# Reshaping a minibinder for an endonuclease domain-containing protein

The starting design is a helical minibinder of 73 residues that sits mainly against one helix of its target, an endonuclease domain-containing protein from Candidatus Dojkabacteria bacterium. All structures and binding effects described here are predicted by computation rather than measured.

Target sequence, possibly one domain of the protein: MILNYNPSLKDKAKKLRKNMTWSEAKLWVKLKNKQLGYDFHRQKPIDEYIVDFFCPELNLIIELDGTSHTEEKYEYDLKRQIKLESLGLKFLRFSEIDVKDRINDVIYTIEHWIESQQ

Starting binder sequence: MSLEERLEELIREFRELLREARRRGISGYEFLNFLSAVVEGSPAARALARRMPPRARELARKIYELMREMQRQ

Structure prediction before any mutation:
């Protein structure tokens, strides 16, 4: 599937890639270089949004969630996920705490999800 | 009703149920994760369902139906 995106997001995505959070960096160390057998991209523009991690071959978005936010942020996240899922994309969400404290469980979950798609 | 109008109606229902979920001690991201699990047909949804507000599964079903309509466009 070829995915369009708003070109104005390129500069923002580039900045986000340079300024990864600690949890993003920790997960990226495990995803990069096709370590799970698939190519992942980070801070990928898709449609009107930038997603944390994306695997084109699996149509998989992986998102890292903080601890709490405003109602407006949760509403925005719901609209965002509905729109992206309507394009045929799949979501896995993990808390930043799980990545920080339980990275092996996060990776096991991703691997199990990948196996279930086959 | 247009797809945009249906989405805004779903967002209003989400807001109401989110507030109820938070009163029950469920975080906003736990609630989003539940809705996603129902939409995906994941077995995890059954495990989470008892904690969720009444009608949360119905909201997820409405989200699924909207997604299917949007995919047909």
């Amino acid at each position: 599937m070829i995915l369009n995106y708003n070109p104005s997001l390129k500069d923002k995505a580039k900045k986000l890639r340079k300024n990864m959070t600690w949890s993003e960096a920790k997960l990226w160390v495990k995803l990069k270089n096709k370590q799970l057998g698939y190519d992942f991209h980070r801070q990928k523009p898709i449609d009107e949004y930038i997603v944390d991690f994306f695997c084109p071959e699996l149509n998989l978005i992986i998102e890292l969630d903080g601890t709490s936010h405003t109602e407006e942020k949760y509403e925005y996240d719901l609209k965002r996920q509905i729109k992206l899922e309507s394009l045929g994309l799949k979501f896995l969400r993990f808390s930043e705490i799980d990545v920080k404290d339980r990275i092996n469980d996060v990776i096991y979950t991703i691997e199990h999800w990948i196996e279930s798609q086959q | 009703m247009s797809l945009e109008e249906r989405l805004e109606e779903l967002i209003r229902e989400f807001r109401e149920l989110l507030r109820e979920a938070r009163r029950r001690g469920i975080s906003g991201y736990e609630f989003l994760n539940f809705l996603s699990a129902v939409v995906e047909g994941s077995p995890a949804a059954r495990a989470l369902a008892r904690r969720m507000p009444p009608r949360a599964r119905e909201l997820a079903r409405k989200i699924y139906e909207l997604m299917r309509e949007m995919q047909r466009q």

In binder helix 1, L7, I11, F14 and L18 lie along the target's E71 to I82 stretch, while binder E8, R15 and R19 form salt bridges with target K79, E75 and E71, respectively. In helix 2, Y29 lies by target D65 and Y74, and L32 rests on target L78. Helix 4 covers target I82, E85 and S86.

## E40Q and S42N

Problem: What do E40Q and S42N do to the binder's affinity for the target?

Solution: They raise predicted affinity. In helix 2, binder E40 sits near the similarly negative target E85, whereas neutral Q40 rests against target K90. Loop residue 42 goes from having no stable partner to grazing target W113. Relief of charge repulsion is a plausible cause, though the replacements are not tested separately. Both carry forward into the running best.

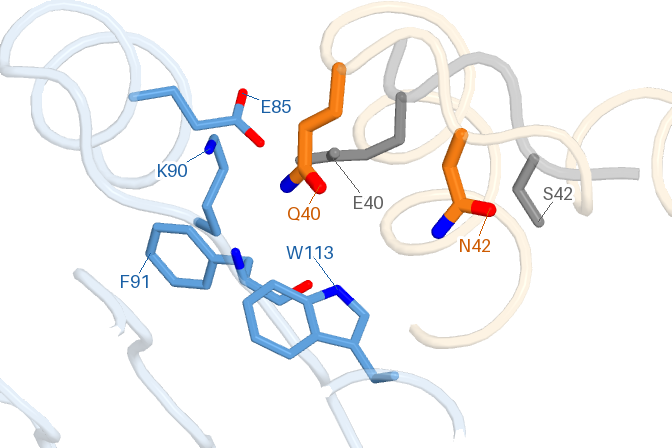
E40Q and S42N near target E85, K90, F91 and W113, with old side chains gray, new ones orange and target residues blue. Throughout, dashed lines are the polar contacts of just the one model drawn; the text counts only contacts that most of the models share.

## L32S and Q40A

Problem: What happens to binding in the L32S, Q40A variant?

Solution: It is predicted to drop sharply. Binder L32 contacts target L78 and R93 and makes a backbone hydrogen bond to Q81; serine meets target Y74 instead. Binder A40 loses target K90 and only skims Q81, E85 and F91. Shortening these helix 2 side chains probably leaves the interface underfilled.

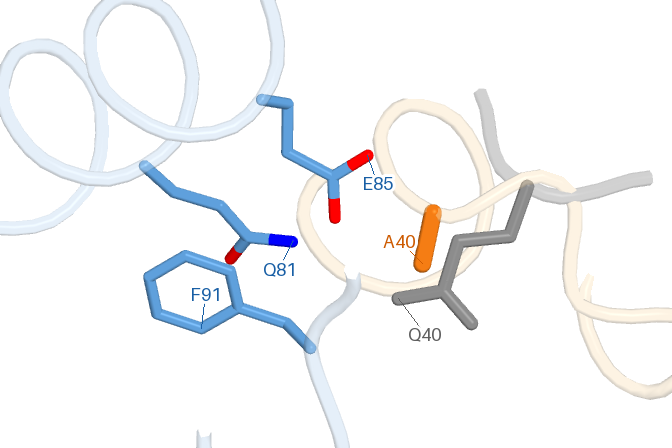
Q40A near target Q81, E85 and F91, with the old binder overlaid on the new pose.

## F14Y and R19Y

Problem: Does the F14Y, R19Y variant bind more tightly than the running best?

Solution: No, it is predicted to bind less tightly. Binder Y14 keeps phenylalanine's contacts with target Y74, E75 and L78 and adds a hydrogen bond to the Y74 backbone. Binder Y19 gives up arginine's salt bridge with target E71 and finds no lasting partner. That loss may outweigh the added bond.

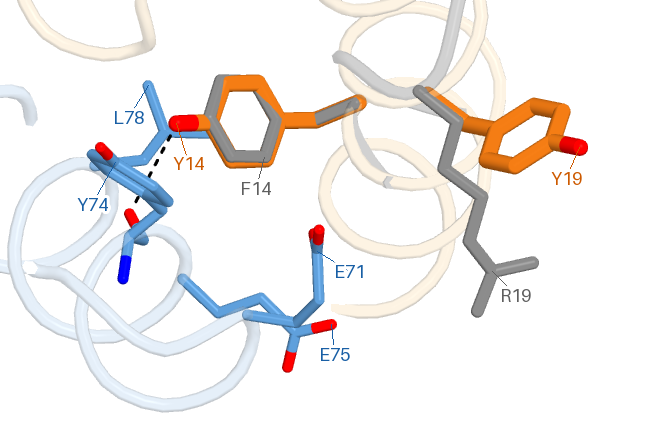
F14Y and R19Y with target E71, Y74, E75 and L78.

## Y29W and I63V

Problem: For the Y29W, I63V variant, in which direction does binding move, if at all?

Solution: Upward: predicted binding improves. In the running best, Y29 touches target D65 and S95 and hydrogen-bonds to D98. Tryptophan gives up that bond but spreads across target D65, R93, F94 and S95. In helix 4, residue 63 contacts target I82 before and after. The broader ring may explain the gain, but its share is not isolated. Both replacements are kept.

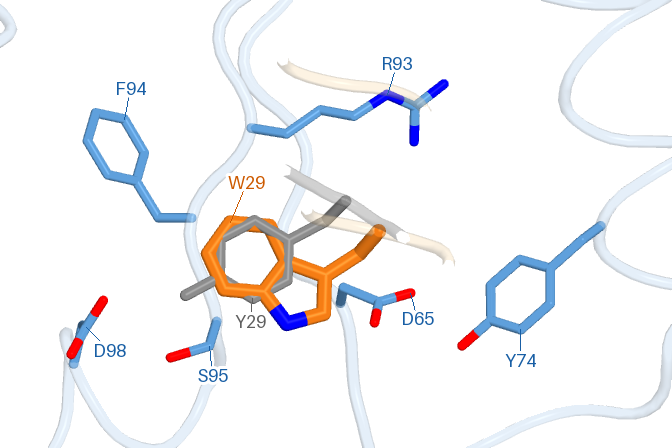
Y29W among target D65, Y74, R93, F94, S95 and D98.

## L10V and L32E

Problem: What do L10V and L32E do to affinity?

Solution: They greatly lower predicted affinity. Beforehand, L10 in binder helix 1 only brushes target I82, while binder L32 lies against target L78 and R93. The variant cannot be placed reliably, so its contacts are unknown. A charge beside a hydrophobic leucine could be costly.

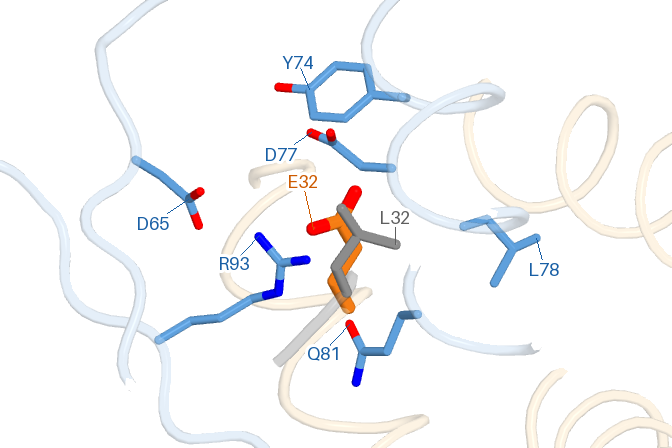
L32E with target D65, Y74, D77, L78, Q81 and R93.

## R15H and L32E

Problem: What happens to binding in the R15H, L32E variant?

Solution: It is expected to fall steeply. The replacements remove the arginine that pairs with target E75 and the leucine that covers target L78, and again the binder's placement is too uncertain to read. The shared L32E is the natural suspect, although it never appears alone.

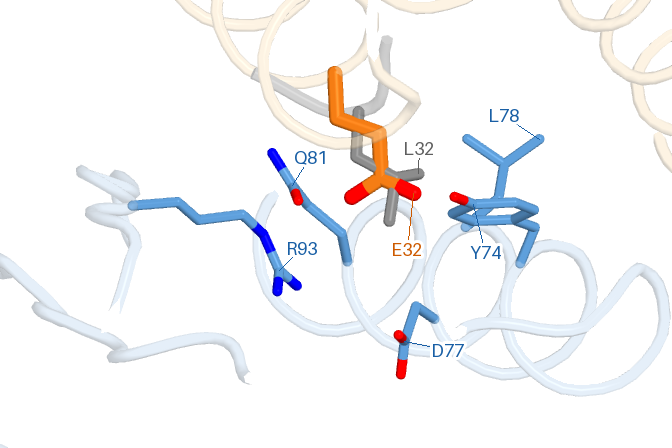
L32E with target Y74, D77, L78, Q81 and R93.

## V39W

Problem: Does the V39W variant bind more tightly than the running best?

Solution: No, its modelled binding is weaker. In helix 2, V39 touches target E85, and tryptophan extends to L78 and Q81 as well. Elsewhere some contacts form, but binder L7, R22 and W29 lose theirs with target K79, H69 and F94, respectively. The bulky ring may nudge the binder out of its fit.

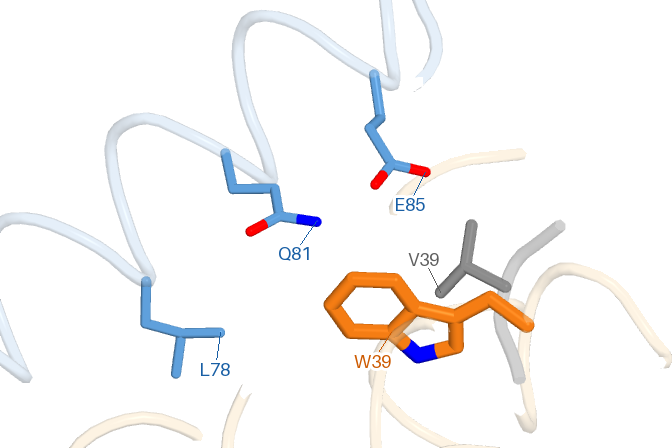
V39W beside target L78, Q81 and E85.

## I11T and Q40M

Problem: For the I11T, Q40M variant, what is the direction of any change in binding?

Solution: Downward: computed binding deteriorates greatly. Binder T11 retains target E75 and K79 but loses isoleucine's contact with L78. In the running best, Q40 hydrogen-bonds to target W113 and the F91 backbone; methionine preserves only the contact with target K90. Lost hydrophobic packing and lost hydrogen bonding could each contribute.

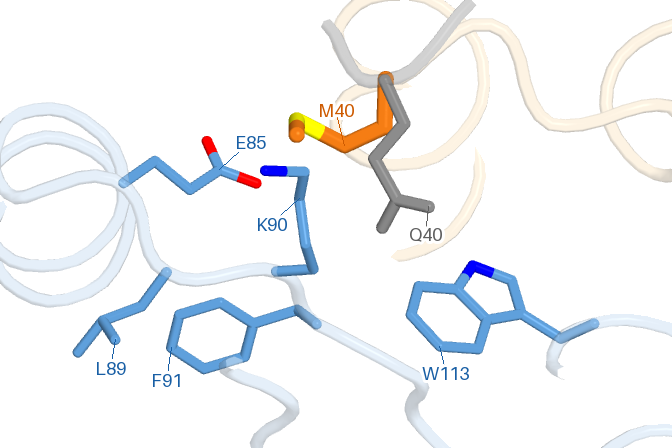
Q40M near target E85, L89, K90, F91 and W113.

## Q40I

Problem: What does Q40I do to affinity?

Solution: It lowers predicted affinity by a wide margin. Isoleucine still meets target K90, but its side chain cannot hydrogen-bond to F91 or W113. Contacts shift along helix 2: binder W29 gains hydrogen bonds, while L32 and N33 lose theirs to target Q81 and R93. As a lone replacement, this suggests that position 40 needs glutamine's polar amide, beyond simply being uncharged.

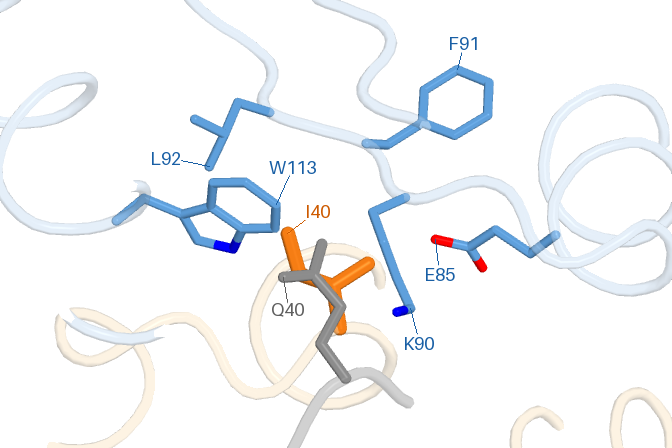
Q40I near target E85, K90, F91, L92 and W113.

## W29Y and L32F

Problem: What happens to binding in the W29Y, L32F variant?

Solution: It is predicted to weaken greatly. Binder Y29 leaves tryptophan's patch on target D65 and R93 to S95, making a backbone hydrogen bond to target Y74 instead. Binder F32 adds target Y74 and D77 to leucine's partners but loses the bond to Q81, and binder N33 lets go of target R93. Phenylalanine may be too bulky for helix 2 to sit as before.

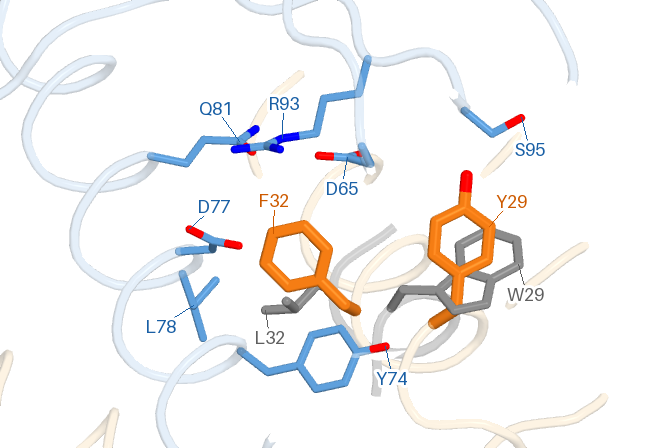
W29Y and L32F near target D65, Y74, L78 and R93, with the old binder overlaid on the new pose.

## R15N and R22G

Problem: Does the R15N, R22G variant bind more tightly than the running best?

Solution: No, weaker binding is expected. Binder N15 touches and hydrogen-bonds to target E75, but arginine's salt bridge is gone. Glycine at binder position 22 drops the hydrogen bond to the target's H69 backbone. Binder E8 also loses its salt bridge with target K79, suggesting that helix 1 loosens along its length.

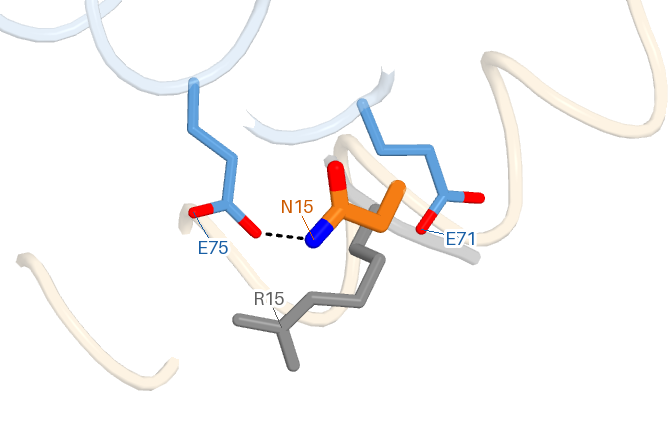
R15N beside target E71 and E75.

## W29F and L32T

Problem: For the W29F, L32T variant, which way does binding move, if at all?

Solution: Downward: predicted binding is far weaker. Binder F29 touches the same target residues as tryptophan. Binder T32, however, gives up target L78, Q81 and R93 and merely grazes Y74, while binder N33 also loses target R93. This pattern points toward position 32, without proving it responsible.

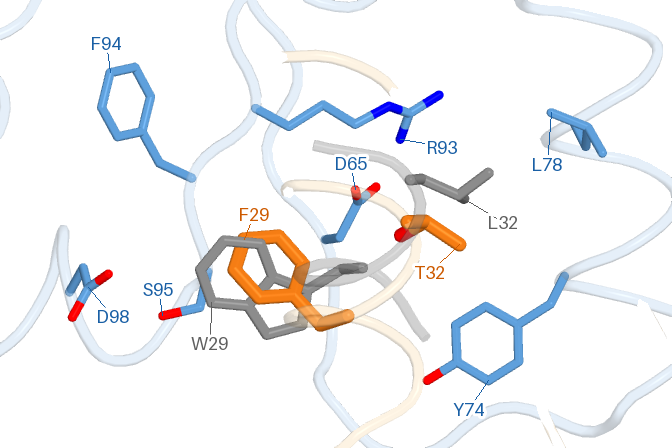
W29F and L32T among target D65, Y74, L78, R93, F94 and S95.

## W29Y and M67A

Problem: What do W29Y and M67A do to affinity?

Solution: They lower computed affinity. Binder Y29 keeps target D65 but loses R93, F94 and S95. In helix 4, A67 contacts target E85 and S86 just as methionine does. Reduced coverage of the target's strand is the more visible explanation, though alanine may contribute.

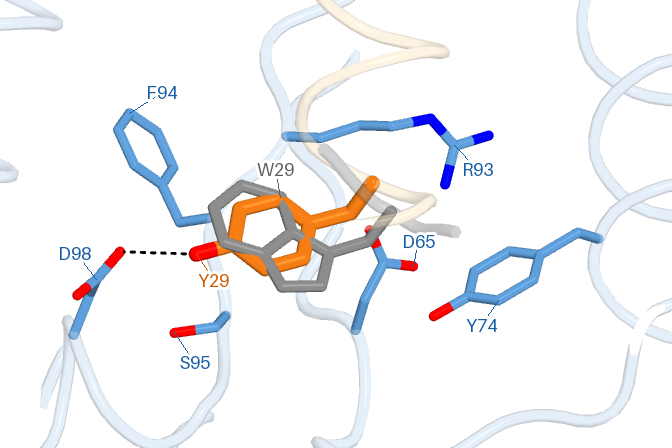
W29Y with target D65, Y74, R93, F94, S95 and D98.

## F14T and W29Y

Problem: What happens to binding in the F14T, W29Y variant?

Solution: Modelled binding drops a long way. Where binder F14 spans target Y74, E75 and L78, threonine reaches only L78. Binder Y29 holds target D65 and S95 but loses R93 and F94. The decline exceeds that of the previous W29Y variant, hinting that the ring at position 14 matters too.

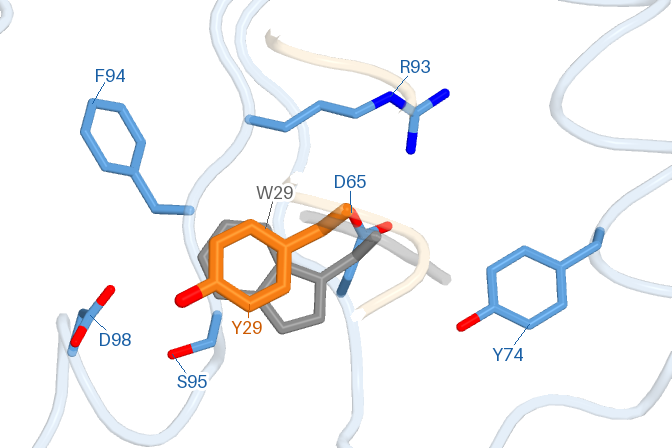
W29Y beside target D65, R93, F94 and S95.

## M67V

Problem: Does the M67V variant bind more tightly than the running best?

Solution: Yes, it is predicted to bind more tightly. Valine keeps methionine's contact with target E85 and trades target S86 for hydrophobic I82. Binder Q71 gains a hydrogen bond to the target's E85 backbone, although binder S36 loses its bond to that residue. A compact, branched side chain may seat helix 4 better. M67V joins the running best.

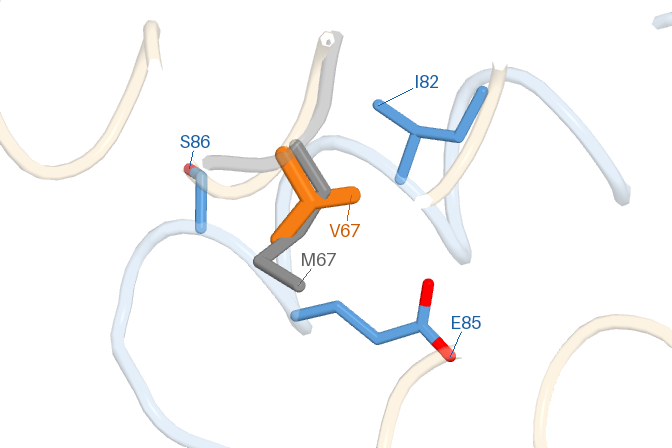
M67V beside target I82, E85 and S86.

## F14W and N33P

Problem: For the F14W, N33P variant, what is the direction of any change in binding?

Solution: Downward: predicted binding deteriorates. Binder W14 preserves phenylalanine's contacts and adds a hydrogen bond to the target's Y74 backbone. Binder P33 still touches target R93 but lacks asparagine's bond to its backbone. Proline may strain helix 2, and the larger ring may shift helix 1, where R22 loses its bond to target H69.

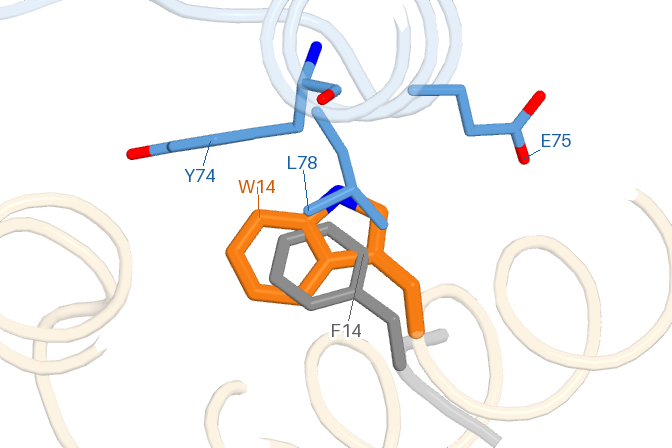
F14W against target Y74, E75 and L78.

## W29Q and N33G

Problem: What do W29Q and N33G do to affinity?

Solution: They are expected to lower it. Of tryptophan's partners, binder Q29 retains only target D65. Binder G33 loses asparagine's hold on target R93 and makes no consistent contact. Both replacements withdraw from the same target strand, which plausibly explains the decline.

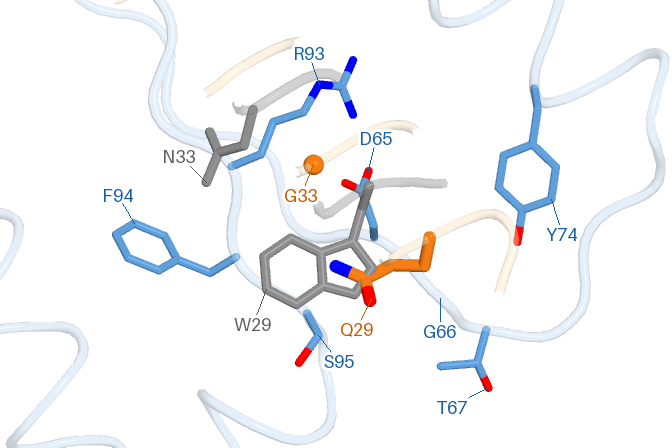
W29Q and N33G near target D65, Y74, R93, F94 and S95.

## L7F and L66R

Problem: What happens to binding in the L7F, L66R variant?

Solution: Predicted binding stays about the same. In helix 1, F7 settles against target K79 and I82, which leucine only skims in the running best. In helix 4, residue 66 brushes target I82 as either leucine or arginine. The contacts do not explain why the added packing brings no gain. Neither replacement is kept.

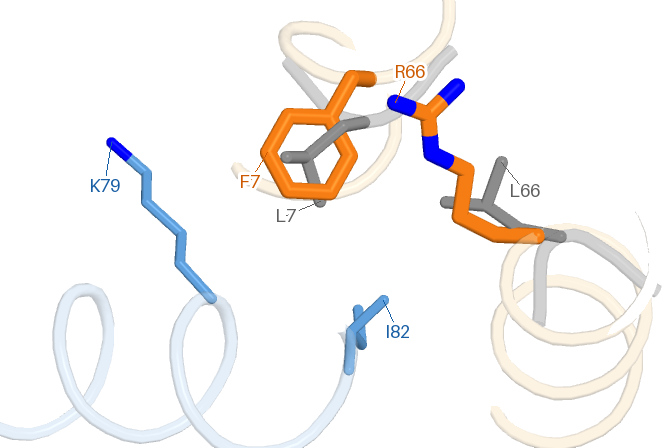
L7F and L66R near target K79 and I82.

## The design with Y29W, E40Q, S42N, I63V and M67V

The best design overall carries these five replacements. It is predicted to bind far better than the starting design, and its interface is modelled with confidence.

Final binder sequence: MSLEERLEELIREFRELLREARRRGISGWEFLNFLSAVVQGNPAARALARRMPPRARELARKVYELVREMQRQ

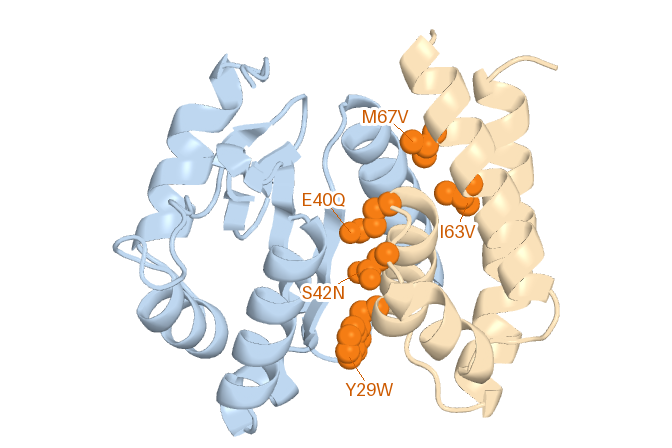
The whole final complex, with the target pale blue, the binder pale orange and side chains that differ from the start as orange spheres.

## What this target wants from a binder

The predictions favor a hydrophobic center over target L78, supplied by binder I11, F14, L32 and L35. Leucine looks best suited to position 32: every variant with serine, threonine, glutamate or phenylalanine there fares far worse, though each carries a second replacement. Beside target I82, valine is favored over methionine at binder position 67.

Along the target's strands, the predictions favor a broad tryptophan ring at binder position 29 and amides at 33 and 40 that hydrogen-bond to the target backbone. The evidence is most direct for Q40. Along the target helix, they favor complementary charges, with binder E8, R15 and R19 facing target K79, E75 and E71, while binder R22 reaches the adjoining loop.

The predictions argue against an acidic or hydrophobic side chain at binder position 40 and against tryptophan at 39. Less directly, they discourage small side chains at 11 and 14, proline or glycine at 33, and removal of helix 1's interface arginines. Extra contacts at one position are not enough if the rest of the interface loses its fit.